A methionine with a long, flexible, greasy side chain sits on a helix of the target, near a strand that carries lysine, leucine and threonine. This is the region of interest on a DUF2116 family Zn-ribbon domain-containing protein from Pedobacter, and the sequence below may be just one domain of it.

Target: MGNCLDCGKKLSGRLDKKFCDDYCRGHYNNELNKNKNTALKEINSILKKNAAILQKLEEKGVTKLTQQMLIVAGFDFNFFTHQLSGQAGEVYNCCYNYGYCFVTENELVLKVIGDRNKF

Starting binder, a helical minibinder of 64 residues: MFQEILRIIRKIIEERKFEYFWEAEEILRALRSIAKEAGDIELYKEAKEAYMKAVRIYMKYLLQ

The two are predicted to dock like this:
């Protein structure tokens, strides 16, 4: 037959048996749900950290920023929620309501996008 | 000459004189670029290290 999907012990009985008992079945399913939730929490944690960095800098009235400054702060440029175009066609990368736009290869400016996401 | 400039900038940053940060950042970035173009590996490493330390200290201040 097969082995228990949860504990790995050799199974006996029915051909379609997947678990030793209800405990193993529940534990296995709970671990699957934990793994899915963990991945979502990790992604959201990165996005929240990015947004918090931008928020704090905006609150301080920072007028000049470089890409290196954000990297040092722990900003992850691979994670943003969406992009918006400005009036002149410039592109803002947004982490929730806080965006940034490159004005040169290394220099960027911040923008508060507002609360149009009623979340 | 460049080593003396590095010592002055390091002191400014260690003393948290952030009114001079953007001047320090510009000078360190220029020294790093000059050292890279000249092939001066030791000056490049020192300028890069000073630049990264200055940025880390300043960003910690801004994000407190």
């Amino acid at each position: 037959m097969g082995n228990c999907l949860d504990c790995g012990k050799k199974l006996s009985g029915r051909l379609d048996k997947k678990f030793c008992d209800d405990y193993c079945r529940g534990h296995y399913n709970n671990e699957l749900n934990k793994n899915k939730n963990t991945a979502l929490k990790e992604i959201n944690s990165i996005l929240k950290k990015n947004a918090a960095i931008l928020q704090k800098l905006e609150e301080k009235g920072v007028t000049k920023l470089t890409q290196q400054m954000l990297i040092v702060a722990g900003f992850d440029f691979n994670f943003f929620t969406h992009q918006l175009s400005g009036q002149a066609g410039e592109v803002y990368n947004c982490c929730y309501n806080y965006g940034y736009c490159f004005v040169t290869e290394n220099e960027l400016v911040l923008k508060v996008i507002g609360d149009r996401n009623k979340f | 000459m460049f080593q003396e400039i590095l010592r002055i900038i390091r002191k400014i940053i260690e003393e948290r004189k952030f009114e001079y940060f953007w001047e320090a950042e510009e000078i360190l970035r220029a020294l790093r670029s000059i050292a890279k173009e000249a092939g001066d590996i030791e000056l490049y490493k020192e300028a890069k290290e000073a630049y990264m330390k200055a940025v880390r200290i300043y960003m910690k201040y801004l994000l407190q």

All the structures here are computer models, and every effect on binding is predicted from their interfaces rather than measured. Each mutant is made from the best design so far, the incumbent, and compared with it.

## Mutant 1: L62Y

Leu62 lies near the end of the binder's third helix. The starting design has no reliable docked position, so no contacts can be assigned to it. With tyrosine there, the design scores below the start. The mutant doesn't dock convincingly either, which leaves nothing structural to explain the drop. Leucine stays.

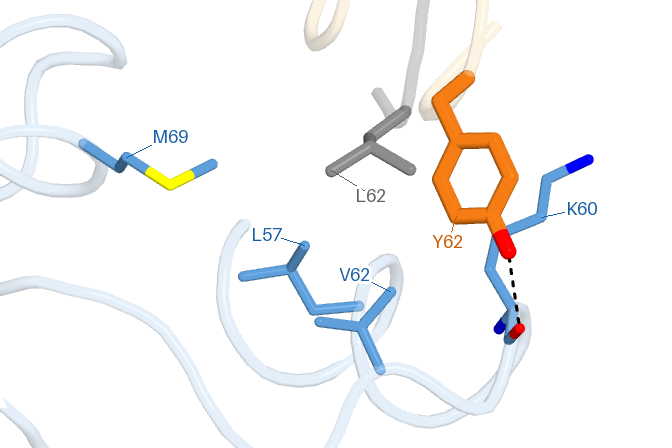
L62Y near target Leu57, Lys60, Val62 and Met69, with the old side chain in gray, the new one in orange and target residues in blue. Only one of the repeated predictions is pictured each time, with dashes for its possible hydrogen bonds; a bond that most other predictions lack is treated as absent in the text.

## Mutant 2: E26L+S33N

Glu26 and Ser33 are on the binder's second helix, likewise without assignable partners. Computed binding goes up sharply, and this becomes the incumbent. Neither Leu26 nor Asn33 holds a consistent contact with the target. Removing a negative charge might ease the approach to an acidic patch, but that is a guess, and the two mutations can't be credited separately.

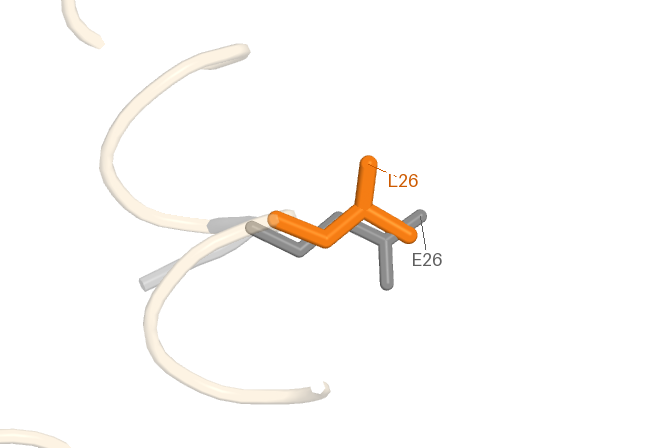
The E26L mutation, with no target residue near enough to be drawn.

## Mutant 3: L63M

Binder Leu63 rests against Ile53, Lys56, Leu57 and Ala73 on the target's helices, and its backbone hydrogen-bonds to Lys56. Methionine scores about level with the incumbent and isn't adopted. It keeps the first three packing partners but loses Ala73 and the hydrogen bond, while the backbone of binder Gln64 picks up target Lys60. This patch seems to accept either medium-sized hydrophobic side chain.

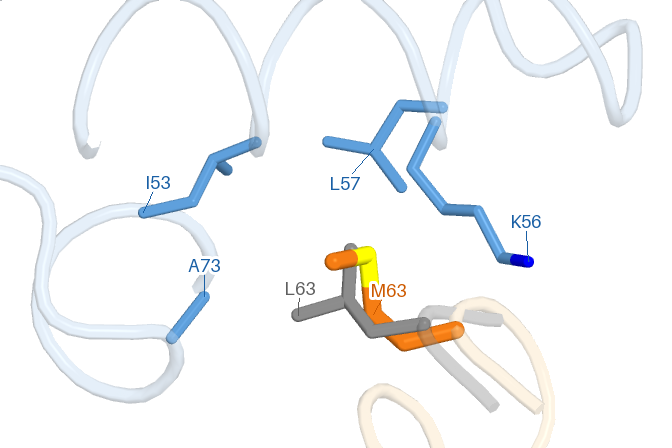
L63M beside target Ile53, Lys56, Leu57 and Ala73.

## Mutant 4: E25Y

Glu25, on the binder's second helix, only grazes Thr66 on the target's strand. Computed binding goes down with tyrosine, so glutamate remains. The ring does lie against Thr66, and binder Arg29 gains a salt bridge to target Glu107. Those gains don't account for the result, and they are a reminder that added contacts need not mean a better fit.

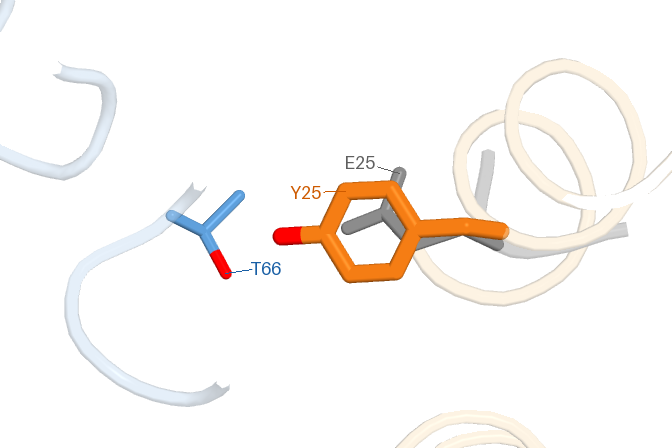
E25Y next to target Thr66.

## Mutant 5: R29Y

One helical turn along, the incumbent's Arg29 has no consistent partner on the target. The tyrosine mutant scores above the incumbent and replaces it. Tyr29 hydrogen-bonds to Glu105 and packs against both Glu105 and Asn106 in a target loop. Its neighbors shift too: binder Trp22 trades target Met69 for Glu107, and binder Glu25 now hydrogen-bonds to Thr66 and touches Met69. A rigid ring with a polar tip probably seats this helix better than a mobile arginine does.

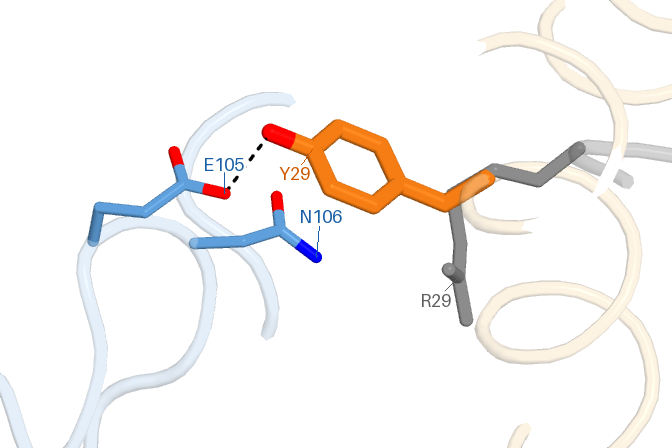
R29Y with target Glu105 and Asn106.

## Mutant 6: E25M

Binder Glu25 now has a hydrogen bond to target Thr66 and leans on Met69. Swapping in methionine leaves computed binding essentially unchanged, and the incumbent stands. Met25 only brushes Met69, but binder Tyr51 takes over hydrogen bonding to Thr66, and the backbone of binder Gln64 switches from target Lys56 to Lys60. Shedding the charge, or finding another partner for Thr66, may offset what is lost.

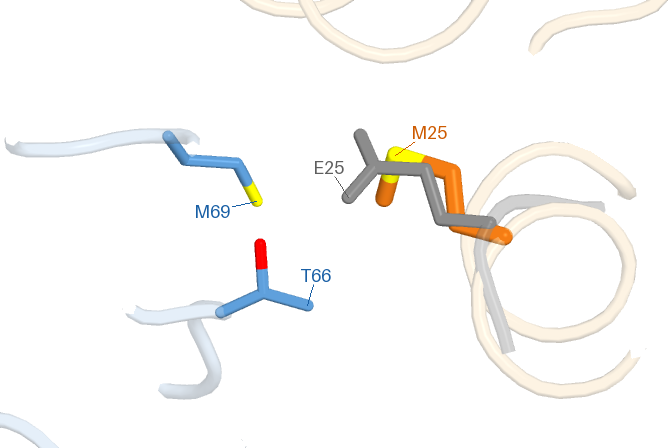
E25M near target Thr66 and Met69.

## Mutant 7: V55Y

Val55, on the binder's third helix, nestles against target Gln68, Met69 and Val72. Tyrosine here scores far below the incumbent and is discarded. It keeps all three partners and even hydrogen-bonds to Thr66, but the second helix pays: binder Glu25 loses its own bond to Thr66, and Trp22 moves off target Leu65 and Glu107 onto Met69. The likely problem is too much bulk in the middle of the interface.

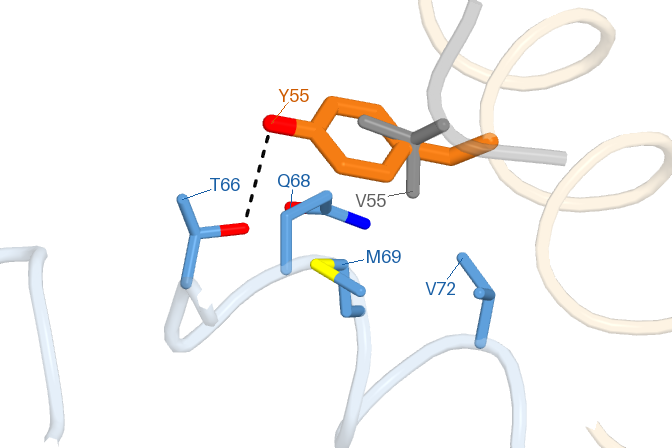
V55Y among target Thr66, Gln68, Met69 and Val72.

## Mutant 8: E25R

This reverses the charge of binder Glu25, still paired with target Thr66 and Met69. Computed binding falls steeply, and the mutation is dropped. Arg25 makes only glancing contact with Thr66, Met69 and Glu107. Binder Trp22 shifts from Glu107 to Met69, Leu26 also leaves Glu107, and Tyr29 leaves Asn106. Arginine may simply be too large for this spot, which would fit the tyrosine result and the tolerance of slimmer methionine.

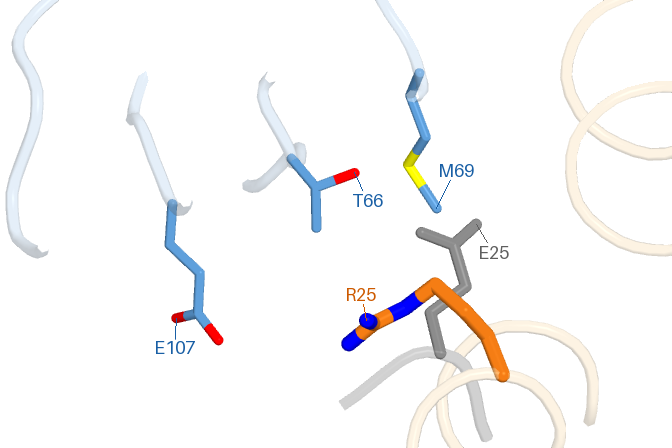
E25R with target Thr66, Met69 and Glu107.

## Mutant 9: W22I+L26H

Binder Trp22 spreads across Lys64, Leu65, Thr66 and Glu107 on the target's strands, and binder Leu26 also rests on Glu107. The double mutant scores well below the incumbent, so neither change is kept. Ile22 reaches only Leu65 and Met69. His26 keeps its contact with Glu107 and adds a hydrogen bond, and binder Glu25 packs against Thr66. Losing the broad aromatic cover is a plausible cause, though histidine could share the blame.

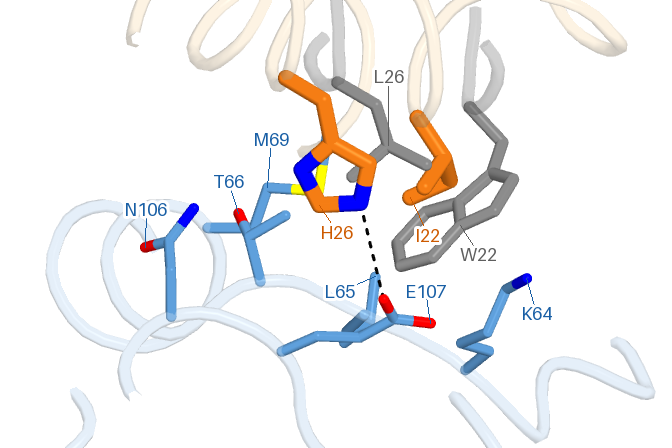
W22I+L26H with target Lys64, Leu65, Thr66, Met69, Asn106 and Glu107.

## Mutant 10: Q64F

Gln64 is the binder's flexible final residue, and its backbone hydrogen-bonds to target Lys56. With phenylalanine, computed binding goes down, and glutamine is retained. Phe64 finds no lasting contact. The tail apparently shifts enough to lose the backbone bond, leaving a hydrophobic ring with nowhere to settle.

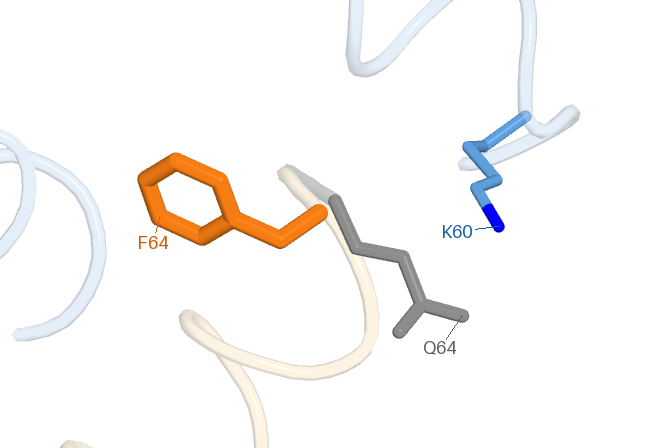
Q64F near target Lys60.

## Mutant 11: E25Q

Glutamine is the neutral counterpart of binder Glu25, which bonds to target Thr66 and touches Met69. This mutant scores above the incumbent and takes over. Gln25 preserves both interactions and also packs against Thr66, while the backbone of binder Leu63 regains its hydrogen bond to target Lys56. The amide probably offers the same fit without the cost of partly burying a charge near target Glu107.

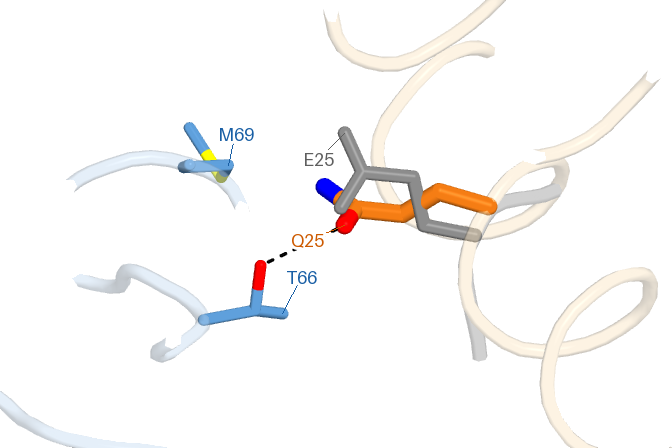
E25Q beside target Thr66 and Met69.

## Mutant 12: Y29H+L62E

In the incumbent, binder Tyr29 lies against target Asn106, and binder Leu62 sits among target Leu57, Lys60 and Val62. Changing both sends computed binding down a long way, and the pair is rejected. The model no longer places the binder with any confidence. A charge in a mostly hydrophobic niche looks costly, but the smaller ring at position 29 may matter too.

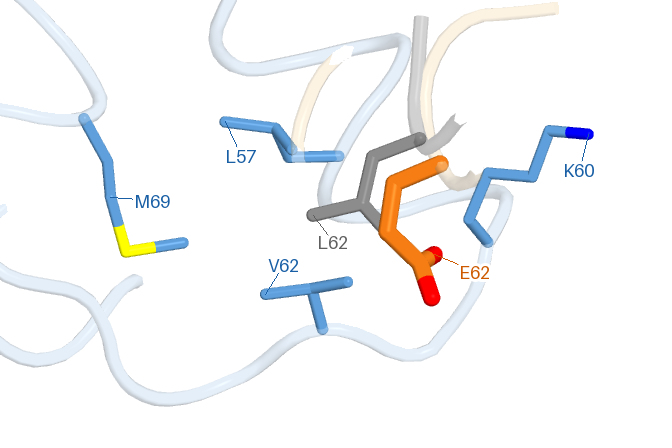
L62E with target Leu57, Lys60, Val62 and Met69.

## Mutant 13: L26I+Y29R

Binder Leu26 touches target Glu107, and binder Tyr29 touches Asn106. The mutant scores below the incumbent, which carries on. Ile26 has no stable partner, while Arg29 packs on Glu107 and forms a salt bridge with it. Binder Gln25 loses its hold on Thr66 and Met69, which are picked up by binder Tyr51 and Phe21 respectively. An exposed salt bridge seems poor compensation for this rearrangement, consistent with the earlier advantage of tyrosine over arginine, although isoleucine may contribute.

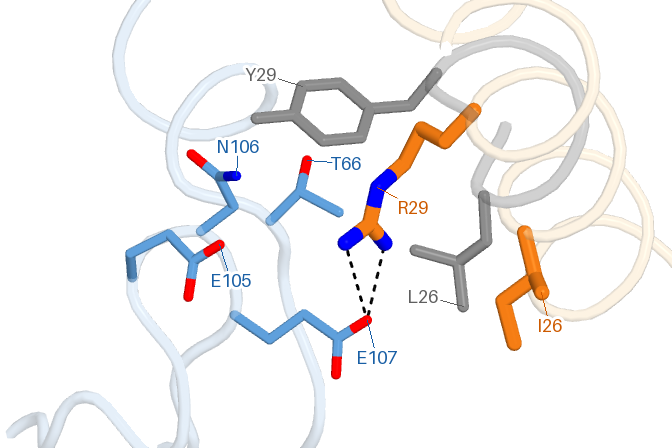
L26I+Y29R with target Thr66, Glu105, Asn106 and Glu107.

## Mutant 14: W22Y+M59V

Binder Trp22 now covers target Lys64, Leu65, Thr66, Met69 and Glu107, while Met59, on the binder's third helix, touches target Leu57, Met69 and Val72. Computed binding goes up, making this the new incumbent. Tyr22 gives up Met69 but still lies along the strand, and it hydrogen-bonds to Glu107. Val59 keeps Met69 and Val72 and exchanges Leu57 for Ala73. The new polar bond, the more compact packing, or both could be responsible.

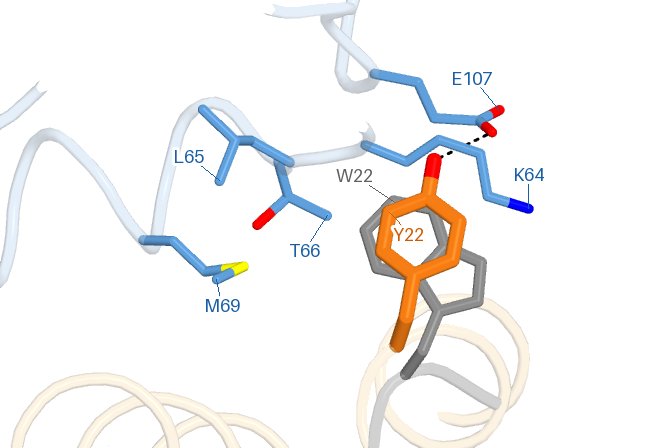
W22Y with target Lys64, Leu65, Thr66, Met69 and Glu107.

## Mutant 15: Y22E+L62F

Binder Tyr22 covers the target strand and bonds to Glu107, and binder Leu62 contacts target Leu57, Lys60 and Val62. Replacing both scores far below the incumbent, so they stay as they are. No dependable docked arrangement remains. Glu22 would remove the ring and put a negative charge by Glu107, while Phe62 may be too bulky for its niche. Either could be enough.

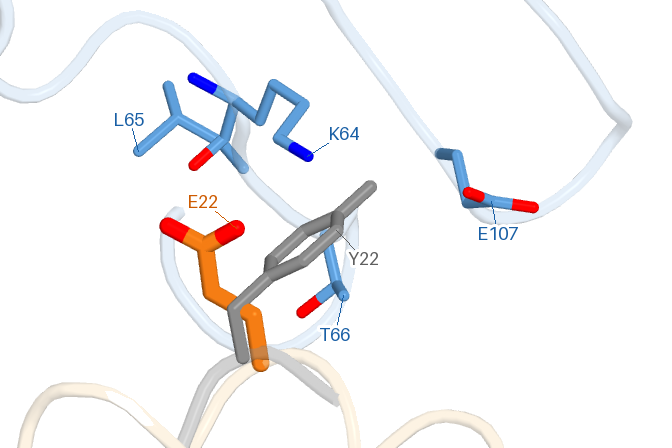
Y22E, laid onto the earlier design's pose, with target Lys64, Leu65, Thr66 and Glu107.

## Mutant 16: E23Y+L62H

Binder Glu23, on the second helix, has no regular target contact, while binder Leu62 has its usual partners, target Leu57, Lys60 and Val62. Computed binding drops heavily, and the incumbent holds. Tyr23 just skims target Lys64, and His62 keeps only Lys60. The lost hydrophobic packing is the likelier cause, though the mutations aren't tested separately.

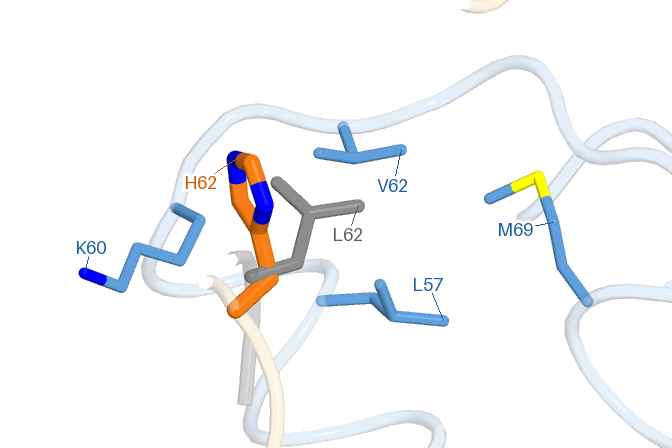
L62H with target Leu57, Lys60, Val62 and Met69.

## What this target wants

The best design is mutant 14, carrying W22Y+E25Q+E26L+R29Y+S33N+M59V. It scores far above the start and has a confidently predicted interface.

Final binder: MFQEILRIIRKIIEERKFEYFYEAQLILYALRNIAKEAGDIELYKEAKEAYMKAVRIYVKYLLQ

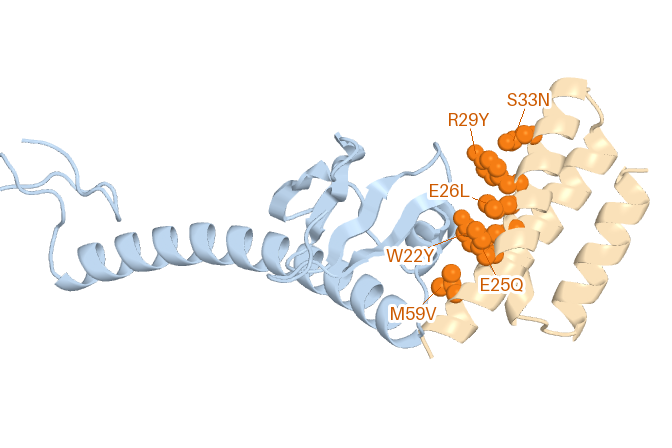
The final complex, with the target pale blue, the binder pale orange and the side chains that differ from the start as orange spheres.

On the binder's third helix, the predictions favor compact hydrophobic side chains. Val55 and Val59 pack against target Met69 and Val72, Leu62 fits among target Leu57, Lys60 and Val62, and leucine or methionine at 63 covers the patch around Lys56 and Leu57. Binder Tyr58 adds contact with Met69, and Tyr51 and Met52 rest on target Gln68, though these three positions go untested.

On the second helix, the models prefer uncharged side chains that combine packing with hydrogen bonding: a tyrosine at 22 across the target strand and reaching Glu107, a glutamine at 25 for Thr66 and Met69, and a tyrosine at 29 for Glu105 and Asn106. Leu26 supports them by resting on Glu107.

The predictions argue against tyrosine at binder positions 25 and 55, arginine at 25 and phenylalanine at the tail. Every design that replaces Leu62 or removes the aromatic ring at 22 also scores lower, though mostly with a second mutation present. A new hydrogen bond or salt bridge is unlikely to pay off if it displaces the packing around it.